The target is the carboxypeptidase regulatory-like domain-containing protein from a Planctomycetales bacterium.

Target sequence: MKSLHLMLPLSFCALLALGCGPSGPKTYTASGAVTFDGQPVESGEIIFRAADGAAASWEGKIEGGKYSLQATAGAKRVEITARRQTASPAAADSGEPAIQFESYIPEQYNEKSTLTAEVSADGDNVFDFNLTP

Starting antibody Fv, numbered sequentially along each chain: VH: QVQLQESGAEVMKPGASVKISCKATGYSINSHWMEWVKQRPGHGLEWIGEIRASFDSTYYNEKFKGKATFTADTSSNTAYMQLSSLTSEDSAVYYCARDYGGLDYWGQGTTLTVSS VL: DIELTQSPATLSVTPGDSVSLSCRASQSISKHLHWYQQKSHESPRLLIKYASTLESGIPSRFSGSGSGTDFTLSINSVETEDFGMYFCQQSLRLPTTFGGGTKLEIK

Folding the sequences together gives this model.
Amino acid sequence: MKSLHLMLPLSFCALLALGCGPSGPKTYTASGAVTFDGQPVESGEIIFRAADGAAASWEGKIEGGKYSLQATAGAKRVEITARRQTASPAAADSGEPAIQFESYIPEQYNEKSTLTAEVSADGDNVFDFNLTP
Amino acid sequence: QVQLQESGAEVMKPGASVKISCKATGYSINSHWMEWVKQRPGHGLEWIGEIRASFDSTYYNEKFKGKATFTADTSSNTAYMQLSSLTSEDSAVYYCARDYGGLDYWGQGTTLTVSS
Amino acid sequence: DIELTQSPATLSVTPGDSVSLSCRASQSISKHLHWYQQKSHESPRLLIKYASTLESGIPSRFSGSGSGTDFTLSINSVETEDFGMYFCQQSLRLPTTFGGGTKLEIK
Repeated sequence: MKSLHLMLPLSFCALLALGCGPSGPKTYTASGAVTFDGQPVESGEIIFRAADGAAASWEGKIEGGKYSLQATAGAKRVEITARRQTASPAAADSGEPAIQFESYIPEQYNEKSTLTAEVSADGDNVFDFNLTP
Repeated sequence: QVQLQESGAEVMKPGASVKISCKATGYSINSHWMEWVKQRPGHGLEWIGEIRASFDSTYYNEKFKGKATFTADTSSNTAYMQLSSLTSEDSAVYYCARDYGGLDYWGQGTTLTVSS
Repeated sequence: DIELTQSPATLSVTPGDSVSLSCRASQSISKHLHWYQQKSHESPRLLIKYASTLESGIPSRFSGSGSGTDFTLSINSVETEDFGMYFCQQSLRLPTTFGGGTKLEIK
């Protein structure tokens, strides 16, 4: 008699309570790809802010050019930041570390952003951002 | 209103460690980088580094690696900087500041005096 | 590290004068240059971000210009509350760096 896994799937579903609404305002997964000058943003940050000036925000990490975050429904202003490693030959010649970081996403996509996303209760909420210099 | 409130002035002996706090109100520390800046009389402003609490990410000025350590507690909305192995060169005013297209909000400053 | 050189070191003026403060970067920083005011016993205050964008709540007599390596903060008709130190900061590359400051003082 082999009943080595008969409780596991049911217990996980019941314990996770995935069919119950979350505590507080309902949130939805928003996800997508982020590129800059045609290249994936390998490491960075994406923030959805309430478009009405409220202080609420929802944050995601950009990894390998992709992000995923939880946000309430409604209009969001989107901000994207990232740093990348650069080589510094002068630092290497001086015996200092040869690796530097630079902020390479222009302010028009973060502090001065006009990027938007409309998070919907009944959509797939996929928002891609293809940024240019 | 966004406000950054730092912990009070400290008088320390050489070789000790100190932890400076920066409590944010009016916004979540998860949503912006927090910067740490040193100011000595006659030496201007010197960037120590930054922390992004939401992703546990830090960058340090090489001059302060091994000297400064950043942490954050999101439940209390507070950032921390620990300075170790104190010397008289660490005597300064220390600021926390929020980065949002420039350093738009600053703490009031924490004066650290290291003397024997 | 990117060095920022501010000039003049001290600027003595009478209220009502118009002045310009200079910040020069050791290499191009595009428009990643911010200006701060610091009065005695106070924290710095952001005036101008990204070379030319006036921060909310800052009087319109302040303005910024420049790109690349040469930047200017202008104060049109200096008021008595404007005296103090002025710093520039670059945010393009880590470590972010500050200029040595210009002291604006009453003549």

All structures and outcomes below are predictions from a structural model, and none has been verified by experiment.

## Mutant 1

Problem: VH Trp33 grazes target Glu45 and Arg83, while VH Phe55 lies against target Glu45, Gly60 and Lys61. Does VH W33Y + F55K hurt predicted binding?

Solution: Yes, severely, so the starting design remains the baseline. The mutant cannot be placed reliably on the target. Trading a flat ring for a flexible, charged lysine may spoil the packing, but either mutation could be responsible.

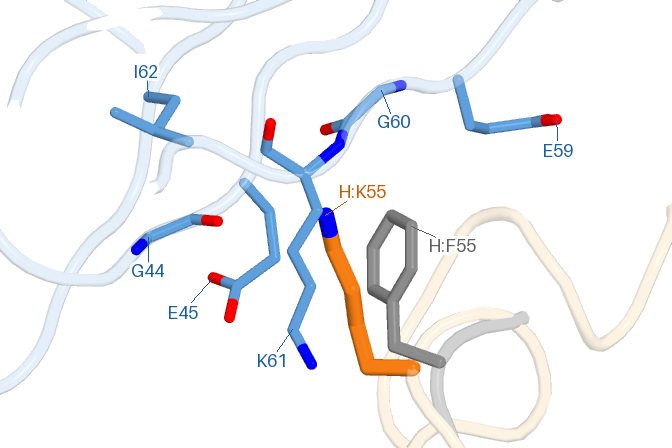
VH F55K, overlaid on the earlier design's pose near target Glu45, Gly60 and Lys61, with the old side chain gray, the new one orange and target residues blue. The close-ups each come from a single predicted structure, whose polar contacts are dashed; only those that persist from model to model count as bonds in the text.

## Mutant 2

Problem: VH Asp56 has no lasting target contact, while VL Thr53 touches and hydrogen-bonds to target Lys112. Is VH D56G + VL T53D predicted to be a poorer binder than the baseline?

Solution: No, it is a better predicted binder and becomes the baseline. VL Asp53 forms a salt bridge with target Lys112, which plausibly outweighs repulsion from nearby target Glu107. VH Gly56 makes no lasting contact, though it may contribute indirectly.

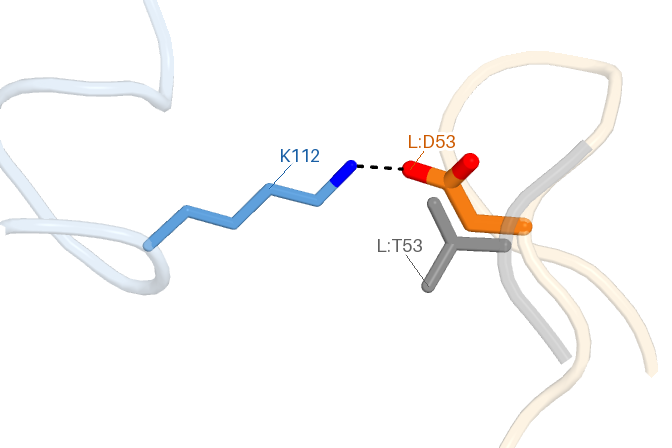
VL T53D beside target Lys112.

## Mutant 3

Problem: VH Tyr59 rests on target Arg83 and Phe101. VH Tyr100 hydrogen-bonds to target Arg77 and Glu79 and lies against Glu79 and Glu111. Does VH Y59V + Y100K leave predicted binding intact?

Solution: No, predicted binding is badly impaired, and no dependable complex emerges. Valine is short and lysine lacks the ring and hydroxyl, so either may fail to replace its tyrosine. The baseline stays.

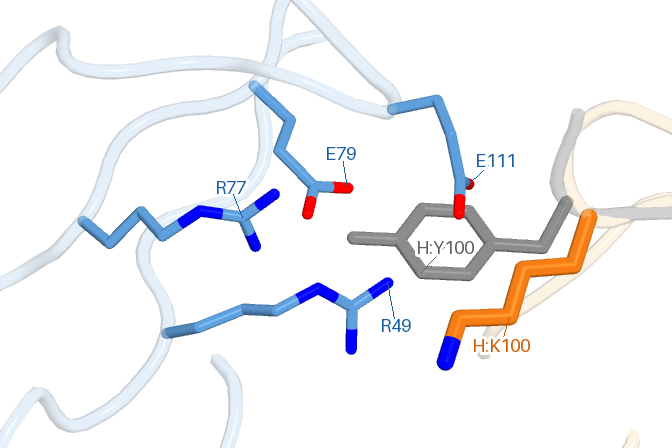
VH Y100K near target Arg77, Glu79 and Glu111.

## Mutant 4

Problem: VH Tyr100 engages target Arg77, Glu79 and Glu111. VL Leu94 nestles against target Arg83 and Phe101, sharing a backbone hydrogen bond with the latter. Is a colleague correct to expect weaker binding from VH Y100R + VL L94V?

Solution: Yes, predicted binding is far weaker, and both mutations are dropped. The bound arrangement is uncertain. Arginine might suit the target's glutamates but be repelled by its Arg77, and valine may reach less far than leucine.

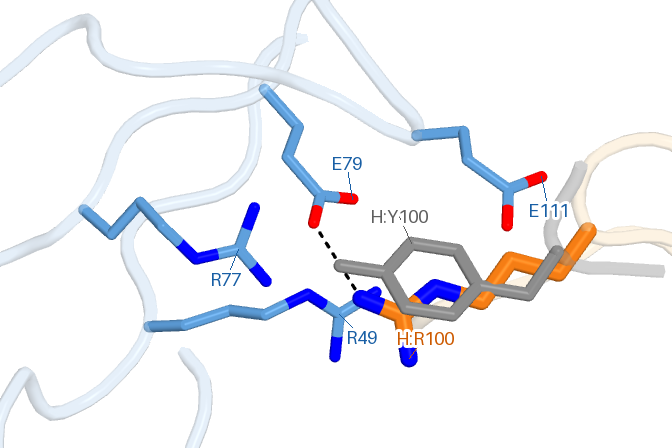
VH Y100R near target Arg49, Arg77, Glu79 and Glu111.

## Mutant 5

Problem: VH Asn30 only brushes target Glu59. Compared with the baseline, does VH N30L improve predicted binding?

Solution: No, predicted binding declines sharply, so asparagine stays. VH Leu30 brushes the same glutamate, and the contacts do not explain the loss.

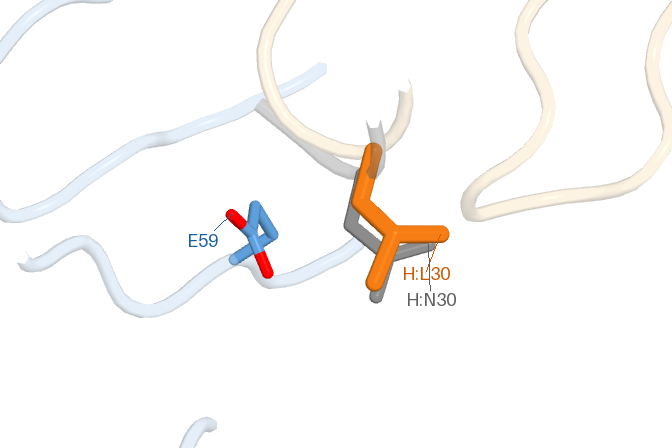
VH N30L beside target Glu59.

## Mutant 6

Problem: VH Ser31 makes a backbone hydrogen bond to target Arg49. VL Arg93 hydrogen-bonds to target Gln100 and pairs with Glu102, while VL Leu94 meets target Arg83 and Phe101. Does VH S31Y + VL R93K + VL L94K hurt modelled binding?

Solution: Yes, greatly, and the baseline is unchanged. The model finds no convincing docked position. A lysine beside target Arg83 could bring repulsion where leucine gives nonpolar packing, although the three effects cannot be separated.

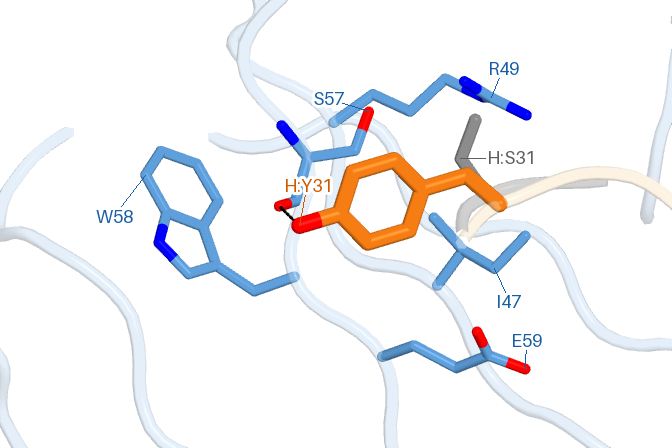
VH S31Y near target Ile47, Arg49 and Glu59.

## Mutant 7

Problem: VL Arg93 hydrogen-bonds to target Gln100 and lies along target Glu102, forming a salt bridge with it. Is VL R93I predicted to be a poorer binder than the baseline?

Solution: No, it is predicted to bind better and becomes the baseline. VL Ile93 gives up the polar bonds but fits against both target residues. VL Leu92 now also touches target Glu102, and VL Asp1 gains a backbone hydrogen bond to target Glu96. A compact, branched side chain may gain more from packing here than a flexible arginine gains from pairing charges.

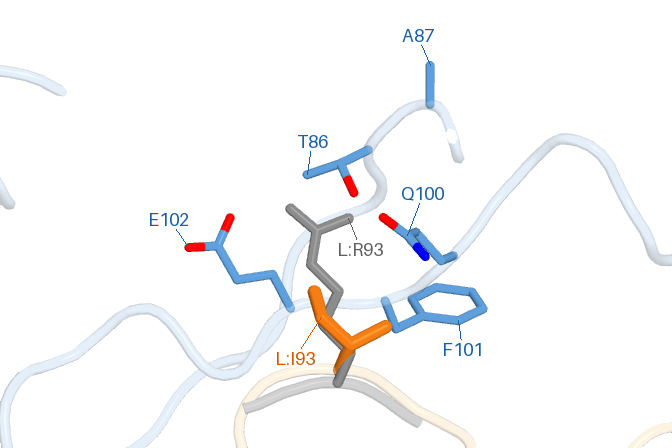
VL R93I near target Gln100, Phe101 and Glu102.

## Mutant 8

Problem: VH Asp99, in CDR-H3, has no persistent contact with the target. Does VH D99N leave predicted binding intact?

Solution: Yes, predicted binding is essentially untouched, and the baseline stays. VH Asn99 makes no persistent contact either, suggesting that the charge matters little here.

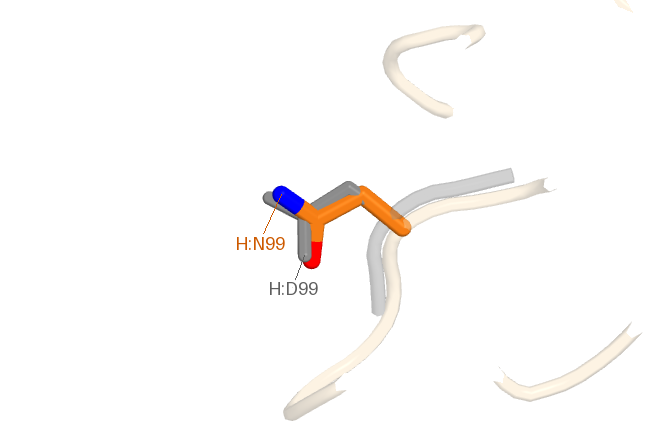
VH D99N, with no target residue close enough to draw.

## Mutant 9

Problem: VL Ser91 skims target Ser103, and VL Ile93 fits against target Gln100 and Glu102. A colleague expects VL S91Y + I93L to bind more poorly than the baseline. Does the prediction agree?

Solution: Yes, predicted binding is much poorer, and neither mutation is kept. VL Tyr91 finds no stable contact, VL Leu93 retains only target Glu102, and VL Leu92 loses its packing on that glutamate. The bulky ring or the altered branching may disturb the fit of CDR-L3.

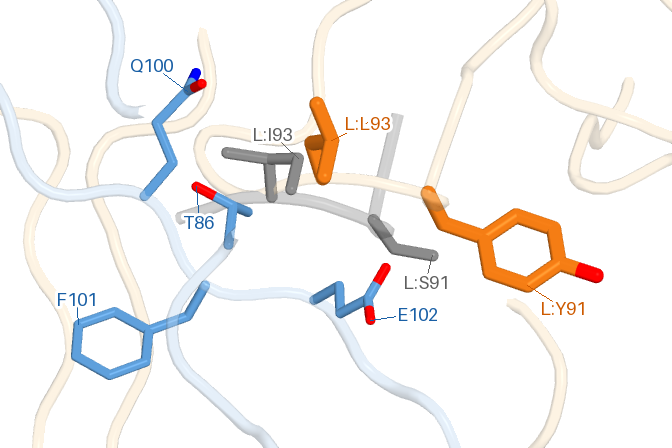
VL S91Y + I93L near target Gln100, Phe101 and Glu102.

## Mutant 10

Problem: VH Ser57 lightly touches target Lys61, and VH Tyr59 rests on target Arg83 and Phe101. Does VH S57G + Y59F improve computed binding over the baseline?

Solution: No, computed binding declines, and the baseline holds. VH Phe59 keeps both partners, while VH Gly57 has no steady contact. Glycine may loosen the loop, or the tyrosine hydroxyl may matter, but the contacts do not settle it.

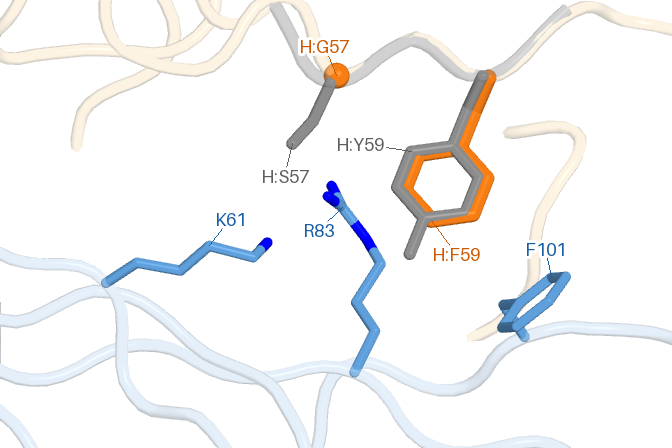
VH S57G + Y59F near target Lys61, Arg83 and Phe101.

## Mutant 11

Problem: VH Ser54 and Asp99 lack lasting target contacts, and VL His32 grazes target Ser103. Does VH S54A + VH D99N + VL H32N hurt predicted binding?

Solution: No, it is predicted to help, and all three mutations enter the baseline. VH Ala54 just reaches target Glu59, while neither new asparagine makes a lasting contact. These small shifts do not explain the gain. Since VH D99N alone is about neutral, the benefit probably involves at least one of the others.

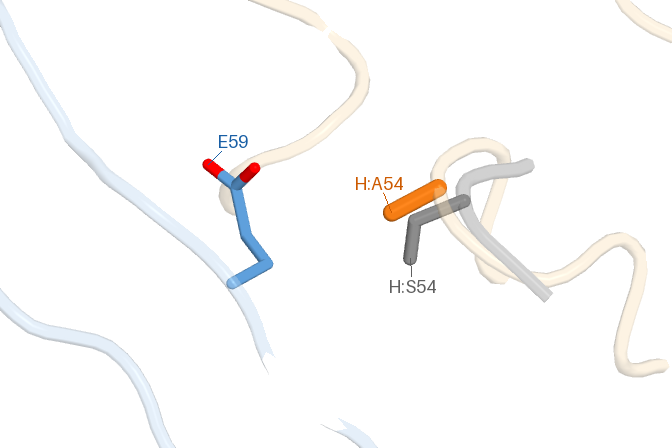
VH S54A beside target Glu59.

## Mutant 12

Problem: VH Asn30 and Ser57 brush target Glu59 and Lys61, respectively. VH Phe55 now covers target Glu45, Glu59, Gly60 and Lys61. Is VH N30H + F55L + S57W a poorer predicted binder than the baseline?

Solution: Yes, it is predicted to be poorer and is set aside. VH His30 still brushes target Glu59, VH Leu55 keeps only target Glu45 and Lys61, and VH Trp57 lies on target Gly44, Glu45 and Lys61.

Elsewhere, VH His32 gains packing against target Arg49, and VH Arg52 gains a salt bridge to target Glu45. However, VH Trp33 loses packing with target Glu45, as does VH Tyr59 with target Phe101. The new contacts apparently fail to repay the lost aromatic ones.

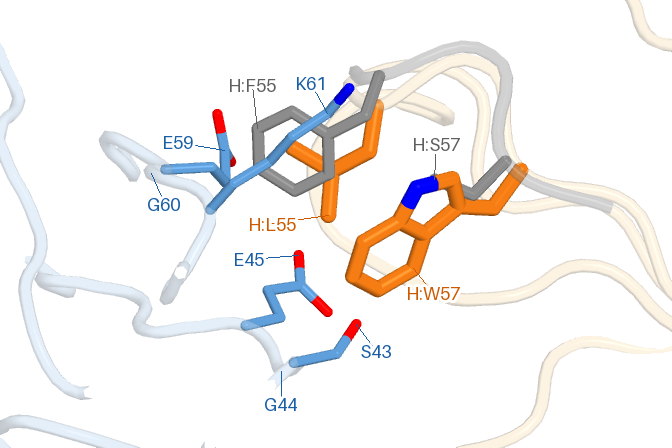
VH F55L + S57W near target Gly44, Glu45, Glu59 and Lys61.

## Mutant 13

Problem: VH Ser31 has a backbone hydrogen bond to target Arg49, VH Tyr100 engages target Arg77, Glu79 and Glu111, and VL Tyr50 leans on target Glu107. Does VH S31K + VH Y100Q + VL Y50L leave modelled binding intact?

Solution: No, modelled binding is severely impaired, and the baseline stands. There is no trustworthy complex to inspect. Losing two aromatic rings and placing lysine near target Arg49 are both possible causes.

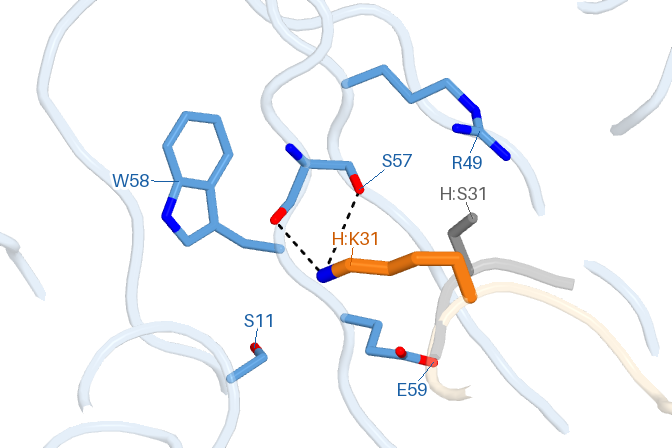
VH S31K near target Arg49, Ser57 and Glu59.

## Mutant 14

Problem: VH Phe55 spans target Glu45, Glu59, Gly60 and Lys61. Is it true, as a colleague thinks, that VH F55Y lowers predicted binding?

Solution: Yes, predicted binding is weaker, so phenylalanine stays. VH Tyr55 touches target Glu59, Gly60 and Lys61 and hydrogen-bonds to their backbone, but loses its packing against Glu45. The new bonds may not cover the cost of shifting the ring and stripping water from its hydroxyl.

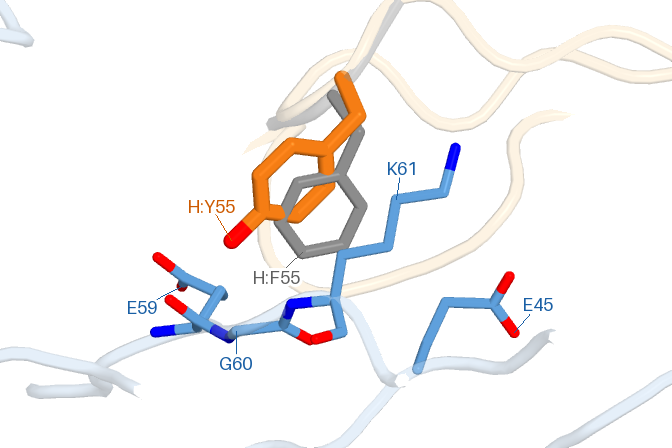
VH F55Y near target Glu45, Glu59, Gly60 and Lys61.

## Mutant 15

Problem: VH Tyr59 sits against target Arg83 and Phe101. Relative to the baseline, does VH Y59R improve predicted binding?

Solution: No, predicted binding falls steeply, and tyrosine is retained. VH Arg59 still touches target Phe101 but brings positive charge close to target Arg83, and VL Leu94 loses its packing against Phe101. Repulsion probably unsettles this patch shared by the two chains.

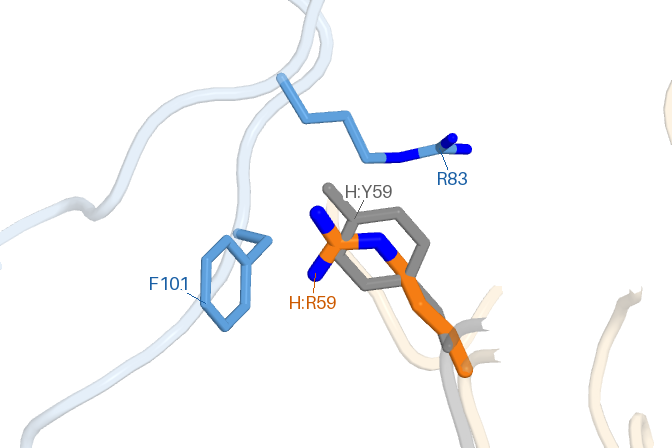
VH Y59R beside target Arg83 and Phe101.

## Mutant 16

Problem: VH Gly101, in CDR-H3, makes glancing contact with target Glu111. Does VH G101S hurt predicted binding?

Solution: Yes, it is predicted to hurt, so glycine remains. VH Ser101 presses against target Glu111, but VL Asp53 ends up near the like-charged target Glu107, and VH Ser31 loses its backbone hydrogen bond to target Arg49. Even a small side chain here may nudge the whole antibody out of position.

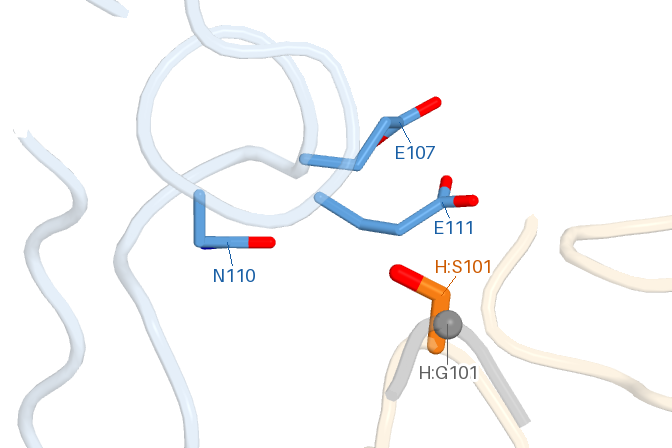
VH G101S near target Glu107, Asn110 and Glu111.

## Mutant 17

Problem: VH Phe55 contacts two acidic target residues, Glu45 and Glu59, along with Gly60 and Lys61. Is VH F55R predicted to be a poorer binder than the baseline?

Solution: Yes, it is a far poorer predicted binder and is not kept. VH Arg55 lies only against target Lys61 and forms no salt bridge with either glutamate. As with the other substitutions here, the patch seems to prefer a flat, nonpolar ring that spans it.

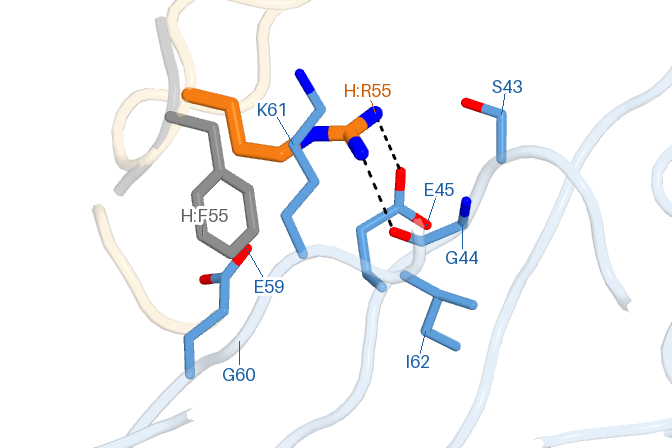
VH F55R near target Glu45, Glu59, Gly60 and Lys61.

## What the target favors

The best design overall is mutant 11, which carries VH S54A + D56G + D99N and VL H32N + T53D + R93I. It is predicted to bind far better than the starting antibody, and its interface is modelled with confidence.

Final sequence: VH: QVQLQESGAEVMKPGASVKISCKATGYSINSHWMEWVKQRPGHGLEWIGEIRAAFGSTYYNEKFKGKATFTADTSSNTAYMQLSSLTSEDSAVYYCARNYGGLDYWGQGTTLTVSS VL: DIELTQSPATLSVTPGDSVSLSCRASQSISKNLHWYQQKSHESPRLLIKYASDLESGIPSRFSGSGSGTDFTLSINSVETEDFGMYFCQQSLILPTTFGGGTKLEIK

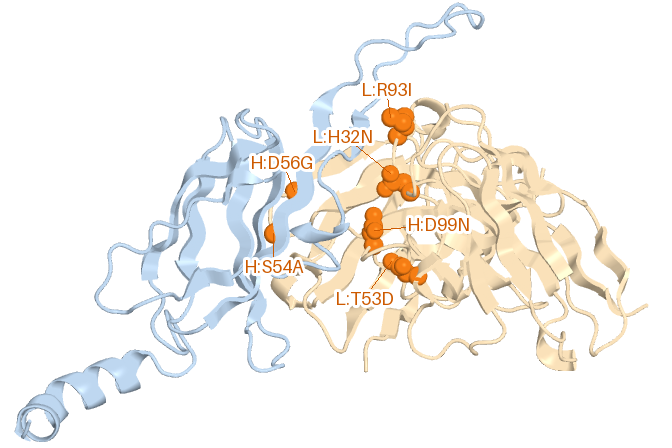
The final complex, with the target pale blue, the binder pale orange and side chains that differ from the start as orange spheres.

On VH, the predictions favor aromatic rings laid across a largely charged target surface. VH Phe55 covers target Glu45 and Glu59 through Lys61, VH Tyr59 meets target Arg83 and Phe101, and VH Trp33 touches target Glu45 and Arg83. VH Tyr100 combines packing with hydrogen bonds to target Arg77 and Glu79, although its role, like that of Trp33, is never tested alone. Polar support comes from VH Ser31 and His32 at target Arg49, and from VH Glu50 at target Arg83.

On VL, they favor aliphatic side chains at Leu92, Ile93 and Leu94, which follow target Gln100 through Ser103 with packing and backbone hydrogen bonds. Complementary charges pair VL Lys49 with target Glu111 and VL Asp53 with target Lys112, while VL Tyr50 rests on target Glu107.

The predictions argue against positive charge at VH 55 and 59, and probably at VH 100. They also favor keeping glycine over serine at VH 101 and asparagine over leucine at VH 30, and they discourage adding hydrogen bonds or bulk at the expense of existing aromatic packing.